The target is a DUF1062 domain-containing protein, and the sequence used here may cover only one domain of it.

Target sequence: MRSSHWNRCTSVSETWVVVPTCLPTILRRCHRCASGRFRANGKFRVNANHKLLDAWLLALCNACGDTTKLTVLERMNVRSVQPEFLNLLHANDLGLAAELLQDPVVRRRNRIALDWDNAWRLDGGASDRPNRSDRPDWPDWPLPPQGESIEISVRFGARIPVRPDRLIAEGFGLSRAGVERLLAEGNLVSTVRLSGRLSGDFTFTLKR

Its site was an arginine-rich surface formed by a helix carrying P104, R107 and R108, strand residues L27, A113 and L114, and loops carrying R29, R111, R159, P161, R193, R197 and S199.

Starting design, a 75-residue minibinder: MNKEEMIKILEELMSQYTEPEFQELFNEMLEIIKKFDSMNEVDKEIAVGKFEDLIFDVEMLAEELGLEFDLSALR

Modelled complex:
Amino acid sequence: MRSSHWNRCTSVSETWVVVPTCLPTILRRCHRCASGRFRANGKFRVNANHKLLDAWLLALCNACGDTTKLTVLERMNVRSVQPEFLNLLHANDLGLAAELLQDPVVRRRNRIALDWDNAWRLDGGASDRPNRSDRPDWPDWPLPPQGESIEISVRFGARIPVRPDRLIAEGFGLSRAGVERLLAEGNLVSTVRLSGRLSGDFTFTLKR
Amino acid sequence: MNKEEMIKILEELMSQYTEPEFQELFNEMLEIIKKFDSMNEVDKEIAVGKFEDLIFDVEMLAEELGLEFDLSALR
């Protein structure tokens, strides 16, 4: 008989999964205009000169469409490059582009940063279940009655950095201002700090 | 959190974690903090993104090495 858990019978538990949807925005000063935001679609350019390979990931300025090149290979001996890697470059493999952008060596070499804010979605939140028929019926949803709680387990489909206020807003179908109020009033209790960016699995509880 | 507090926190972390990889990341963070007010609006946006990437990279490296430390104060 379980004695330590008998006094908890009114909590709701849900799981949300962060899923990447596209490449992140690339932050880099545009040489042509006053913008600093670029997009990539996984297109690479590969040059061979004698026994040396150069390769770039192409990105376009969001404002003016000018092309910039992010260095992937620089004067690499052809024999040192795995044939499968070269095949992925020639195929414009989107997975390879995502992998390279997440590599801190690539980011520092190219003096870029990433913005993931529009490159993920949340499976299991309000957008997946707009109808609330299978949830406890309390008048101030998502805020439960005193003494009750909603426990959310957040899992990451990929280790991408996500702002917790955007994540929680997406999951409950709230405005970001609504989430900020919940944070300020102490209604969100978490095993991790809900600030900055998070990229690993965590849990939090919403309560009055 | 003001700049002076962030610099103090980073310097404390640098004294405690002397591995070259951490030192490089922390030094980049310090340089961003020191130069931030002199940046134009586009450069500030990029610098914020770079700072957040550096925090993420430090956390990933710490996890890989089994270390725990809280970087949330660096915002």
């Amino acid at each position: 008989m379980r004695s330590s858990h008998w006094n908890r019978c009114t909590s709701v538990s849900e799981t949300w999964v962060v899923v990447p949807t596209c490449l992140p925005t690339i932050l880099r000063r545009c040489h042509r205009c006053a913008s600093g935001r670029f997009r990539a679609n996984g297109k690479f350019r590969v040059n061979a000169n004698h026994k040396l390979l150069d390769a770039w990931l192409l990105a376009l300025c969001n404002a003016c469409g000018d092309t910039t090149k992010l260095t992937v290979l620089e004067r690499m001996n052809v024999r040192s490059v795995q044939p499968e890697f070269l095949n992925l470059l020639h195929a414009n493999d989107l997975g390879l582009a995502a992998e390279l952008l997440q590599d801190p060596v690539v980011r520092r070499r190219n003096r870029i940063a990433l913005d993931w804010d529009n490159a993920w979605r949340l499976d299991g939140g309000a957008s997946d279940r707009p109808n609330r028929s299978d949830r406890p019926d309390w008048p101030d949803w998502p805020l439960p009655p005193q003494g009750e709680s909603i426990e959310i387990s957040v899992r990451f489909g990929a280790r991408i950095p996500v702002r917790p206020d955007r994540l929680i807003a997406e999951g409950f179908g709230l405005s970001r201002a609504g989430v900020e109020r919940l944070l300020a009033e102490g209604n969100l209790v978490s095993t991790v700090r809900l600030s900055g960016r998070l990229s690993g699995d965590f849990t939090f509880t919403l309560k009055r | 959190m003001n700049k002076e507090e962030m610099i103090k926190i980073l310097e404390e972390l640098m004294s405690q974690y002397t591995e070259p990889e951490f030192q490089e990341l922390f030094n980049e963070m310090l340089e961003i903090i020191k130069k931030f007010d002199s940046m134009n609006e586009v450069d500030k946006e990029i610098a914020v993104g770079k700072f957040e990437d550096l925090i993420f990279d430090v956390e990933m490296l710490a996890e890989e090495l089994g270390l725990e430390f809280d970087l949330s104060a660096l915002r």

This binder met the target mainly through its third helix. Each variant was made from the best design so far, called the incumbent, and compared with it. All structures and outcomes below came from a structural model, so they are plausible predictions that no experiment has checked.

## Variant 1: D57E

Lengthening binder D57 to glutamate ranked far lower, and the starting design remained the incumbent. Both acids packed on target P104 and formed a salt bridge with R107. Nearby, however, binder D53 lost its packing on target A113 and its hydrogen bond to the L114 backbone, while binder S72 stopped packing on target R193. The extra methylene may have preserved the salt bridge at the cost of shifting the helix.

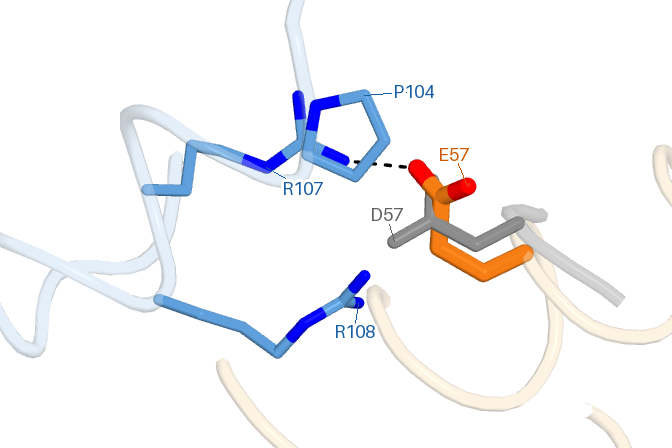
Binder edit D57E beside target P104, R107 and R108, with the old side chain gray, the new one orange and target residues blue. Here and below, any dashes link polar atoms that lie close in one sampled model; the text goes by what most predictions agree on, which may be fewer bonds.

## Variant 2: F56Y

With F56Y, predicted affinity was higher, and this variant became the incumbent. The phenylalanine in helix 3 had packed on target P161 and S199. Tyrosine kept that packing, extended it to R197 and hydrogen-bonded to S199. A ring with a polar tip seemed to suit this partly polar patch, even though binder M60 loosened from target R159 and binder S72 left target R193.

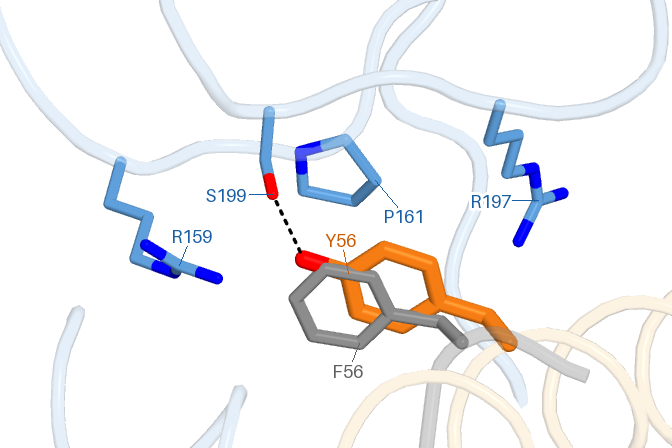
Binder edit F56Y with target R159, P161, R197 and S199.

## Variant 3: E24Q and D53Q

Replacing both acids with glutamine left the ranking about level, and neither edit was kept. In helix 2, binder Q24 packed on target R108, where the glutamate had made no steady contact. Binder Q53 gave up the salt bridges to target R107 and R197, but packed on R107 and A113 and still hydrogen-bonded to the L114 backbone. Charge at 53 therefore looked dispensable, although other contacts also shifted and could have compensated.

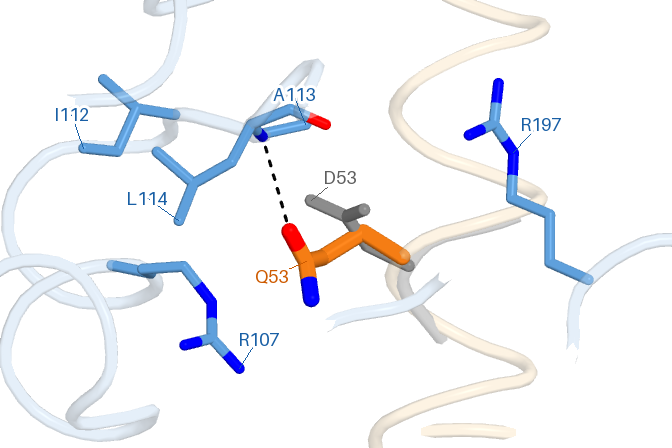
Binder edit D53Q with target R107, I112, A113, L114 and R197.

## Variant 4: I46A

The I46A variant ranked far below the incumbent and was dropped. The isoleucine in helix 3 had packed against target L27, R28 and R29. With alanine there was no reliable pose, so no new contacts could be read. The large, branched side chain probably served as a hydrophobic anchor that a methyl group could not replace.

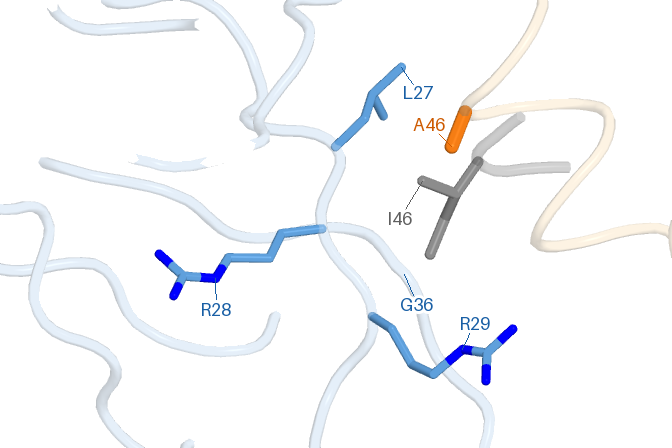
Binder edit I46A with target L27, R28, R29 and G36.

## Variant 5: E45M and M60A

Together, E45M and M60A made little difference to predicted affinity, so the incumbent stood. Binder position 45 traded a salt bridge with target R37 for packing on L27, G36 and R37. Further along helix 3, M60 had only grazed target R159 and S199, and alanine made no lasting contact. Binder S72 returned to target R193. Either both positions were tolerant or their effects cancelled.

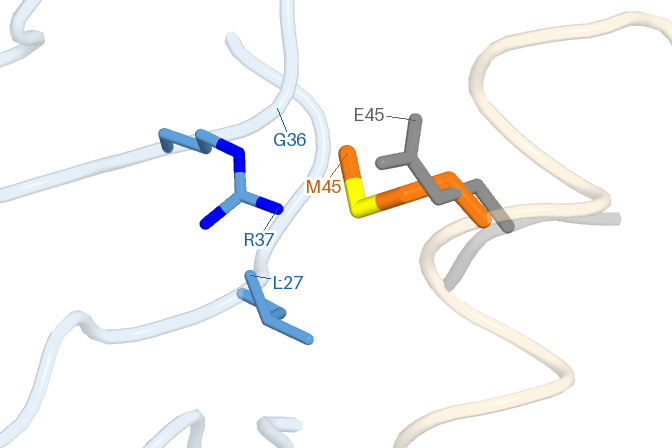
Binder edit E45M with target L27, G36 and R37.

## Variant 6: D53S

Predicted affinity fell sharply with D53S, which was discarded. Serine only brushed target R107 and A113, giving up the aspartate's salt bridges, its packing and its hydrogen bond to the L114 backbone. Glutamine had been tolerated without a charge, so the likelier problem was that serine was too short to pack and reach that backbone.

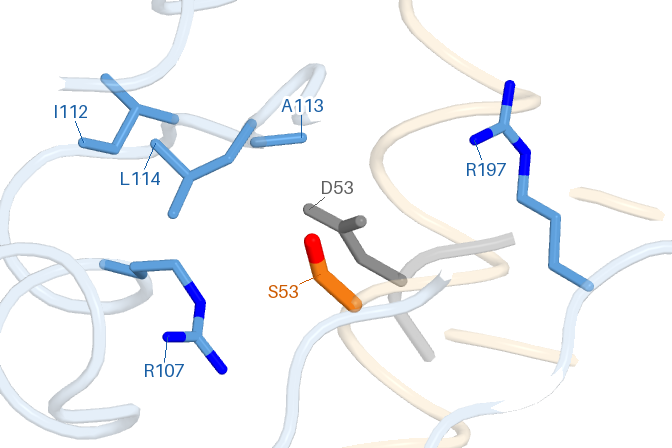
Binder edit D53S with target R107, I112, A113, L114 and R197.

## Variant 7: E24Q

On its own, E24Q ranked alongside the incumbent and was not adopted. Binder position 24 went from no steady contact to a faint touch on target R108. This made it less likely that E24Q had masked a large penalty from D53Q in variant 3.

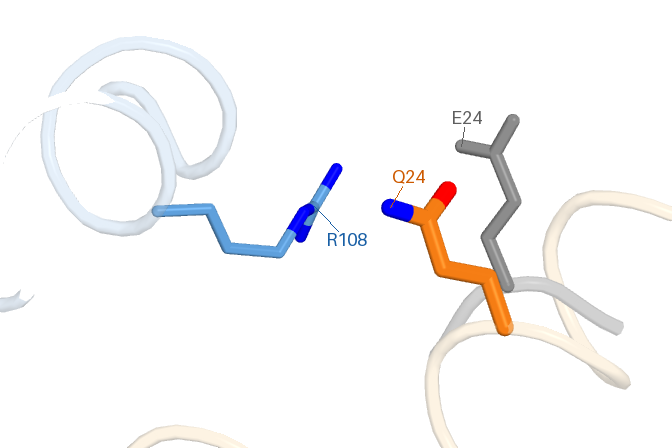
Binder edit E24Q with target R108.

## Variant 8: E45N and D57H

The combination of E45N and D57H ranked lower and was set aside. The binder adopted a different pose, in which N45 had no stable contact to replace the salt bridge with target R37. Binder H57 lay on target R111 and I112, away from the aspartate's partners P104 and R107. Losing acids that faced arginines may have unsettled the pose, but neither edit could be blamed alone.

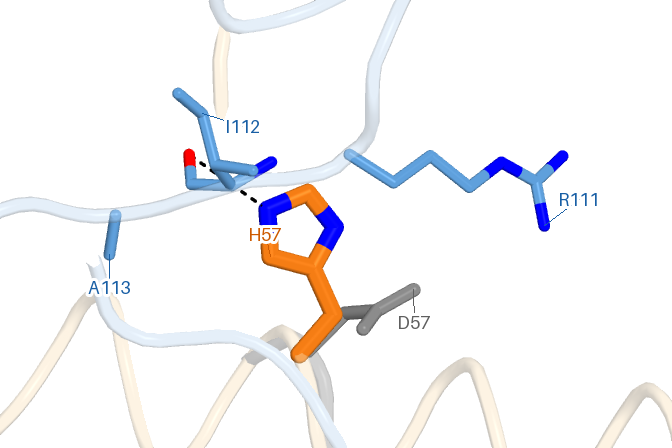
Binder edit D57H with target R111, I112 and A113, the old binder laid onto the new pose.

## Variant 9: G49K and E59P

Predicted affinity was much lower with G49K and E59P, and the incumbent was retained. Binder G49 had sat lightly against target L27 and A113. Lysine packed on L27 but brought its positive charge close to target R197. Proline removed binder E59's salt bridge with target R193 and would be expected to strain helix 3. Binder I46 and K50 also lost packing on target R29 and A113, respectively. Repulsion, crowding and helix distortion were all possible causes.

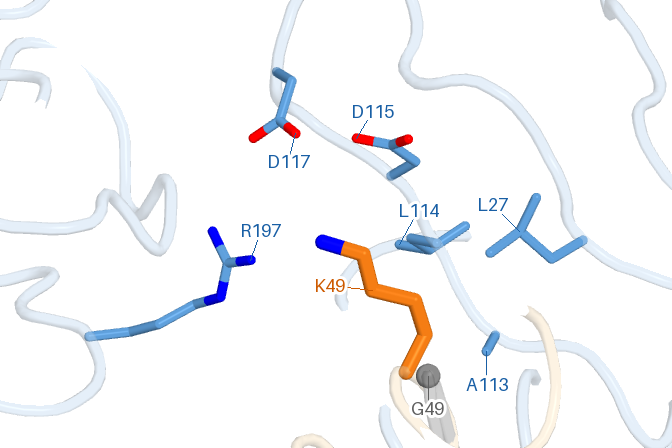
Binder edit G49K with target L27, A113, L114, D115, D117 and R197.

## Variant 10: K50R

Swapping binder K50 for arginine did not appreciably move the ranking, and lysine stayed. In the middle of helix 3, the lysine had packed on target I112 and A113. Arginine kept the A113 contact but placed its charge near target R111, an unpromising pairing that evidently cost little relative to lysine.

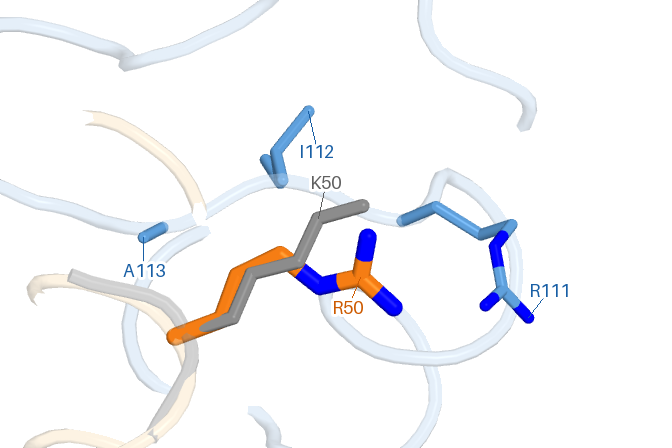
Binder edit K50R with target R111, I112 and A113.

## Variant 11: K50M

K50M ranked higher and gave a new incumbent. Methionine packed on target R111 and A113, where lysine had packed on I112 and A113. It offered similar reach without a positive charge, which plausibly let it rest more comfortably against the aliphatic part of R111.

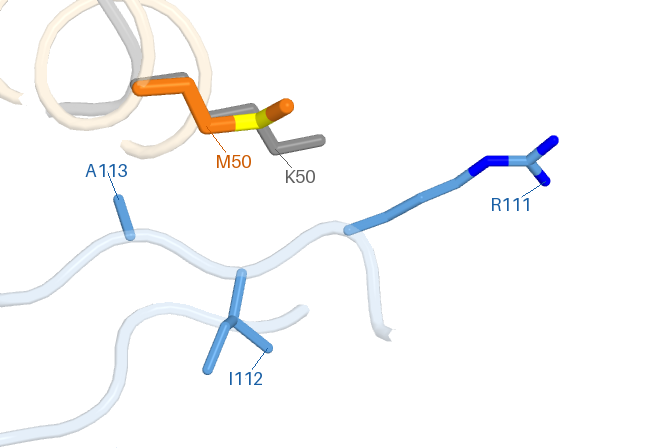
Binder edit K50M with target R111, I112 and A113.

## Variant 12: L74E and R75V

Editing the binder's tail with L74E and R75V left predicted affinity essentially unchanged, and the pair was not carried forward. L74 had made a backbone hydrogen bond to target S195, which R75 touched only lightly. Neither replacement held a contact. The salt bridges from binder D53 to target R197 and binder E59 to target R193 also went, suggesting that neither they nor the tail were essential.

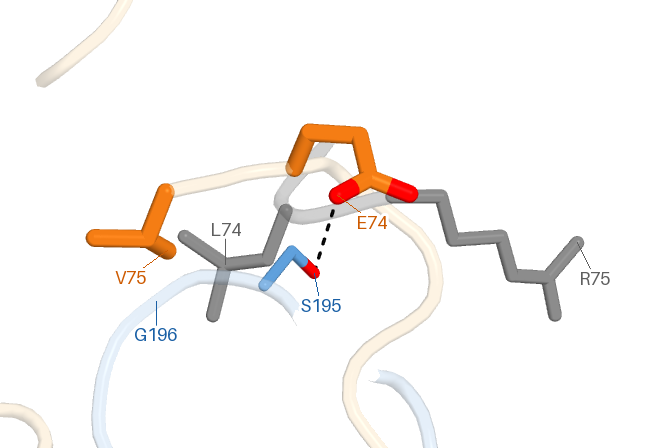
Binder edits L74E and R75V with target S195 and G196.

## Variant 13: M50L

The M50L variant ranked about even with the incumbent, so methionine remained. Leucine packed on target I112 and A113, in place of methionine's R111 and A113. Since leucine matched methionine and arginine had matched lysine, the position appeared to prefer an uncharged, hydrophobic side chain over any particular shape.

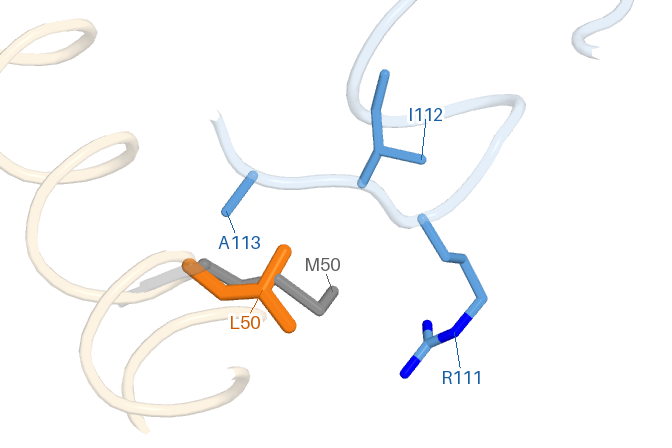
Binder edit M50L with target R111, I112 and A113.

## Variant 14: L25Y and E28V

In helix 2, L25Y and E28V together raised predicted affinity, and both entered the incumbent. Binder L25 had scarcely reached target R108, whereas tyrosine packed on P104. Binder V28 kept the glutamate's packing on target R108 without its salt bridge. Binder E24 and L74 gained packing on target R108 and R193, respectively, while binder E45 lost its salt bridge to target R37. Broader packing on the target helix may explain the gain, but the edits were not tested separately.

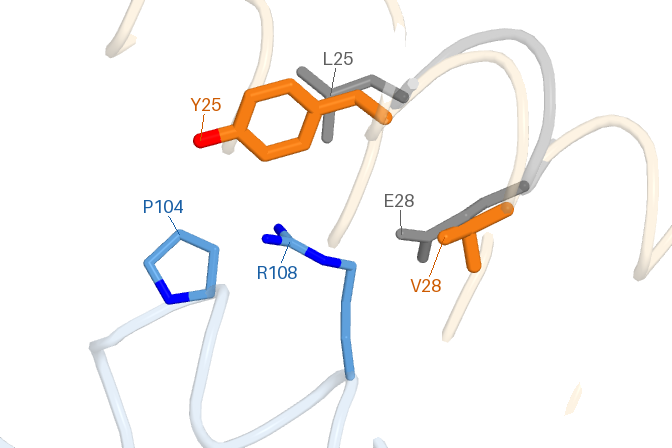
Binder edits E28V and L25Y with target P104 and R108.

## Variant 15: Y56H

With Y56H, the ranking held roughly steady, and tyrosine was kept. Histidine no longer packed on target S199, but still hydrogen-bonded to it and packed on P161 and R197. This supported the idea that binder position 56 suited a ring able to form a hydrogen bond.

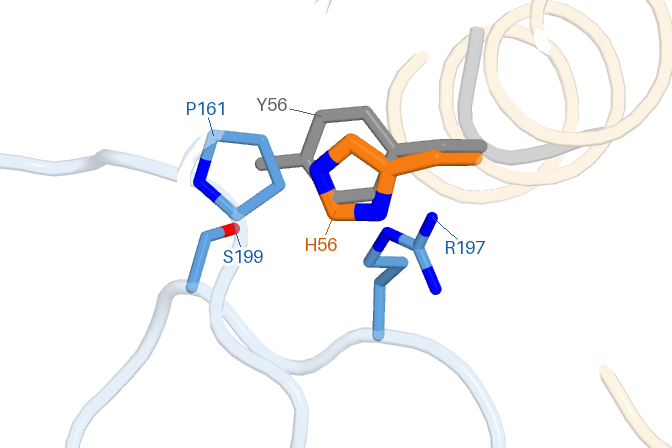
Binder edit Y56H with target P161, R197 and S199.

## The resulting design

The best design was variant 14, carrying L25Y, E28V, K50M and F56Y. It ranked far higher than the start, and its interface was predicted with confidence.

Final sequence: MNKEEMIKILEELMSQYTEPEFQEYFNVMLEIIKKFDSMNEVDKEIAVGMFEDLIYDVEMLAEELGLEFDLSALR

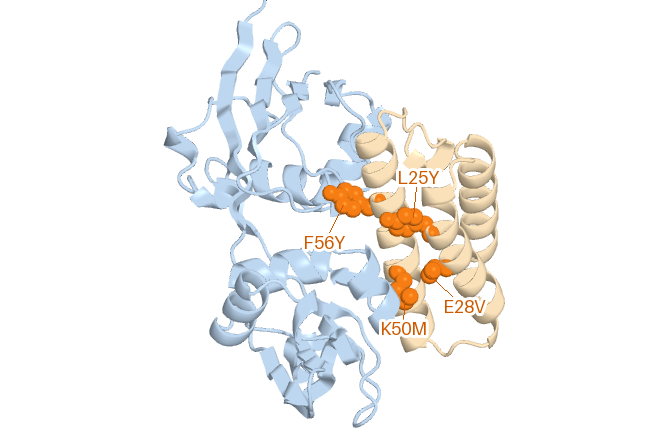
The final complex, with the target pale blue, the binder pale orange and side chains that differ from the start as orange spheres.

## What this target wanted

The predictions favored an interface carried by binder helix 3. Position 46 needed hydrophobic bulk against target L27, R28 and R29, and position 50 preferred methionine or leucine over A113. Position 53 needed a polar side chain that reached the target L114 backbone, with aspartate or apparently glutamine serving. Position 56 favored tyrosine or histidine beside target P161 and S199, and position 57 favored aspartate facing R107. In helix 2, Y25 and V28 were favored as a pair against target P104 and R108.

Binder D43, E52, E59 and E63 paired with target R29, R197, R193 and R159, respectively, though none was tested alone. Binder positions 24, 45 and 60 and the tail looked more forgiving. The predictions argued against shrinking 46 or 53, lengthening the acid at 57 and keeping a positive charge at 50. They also disfavored E45N combined with D57H, and a lysine at 49 combined with a proline within helix 3.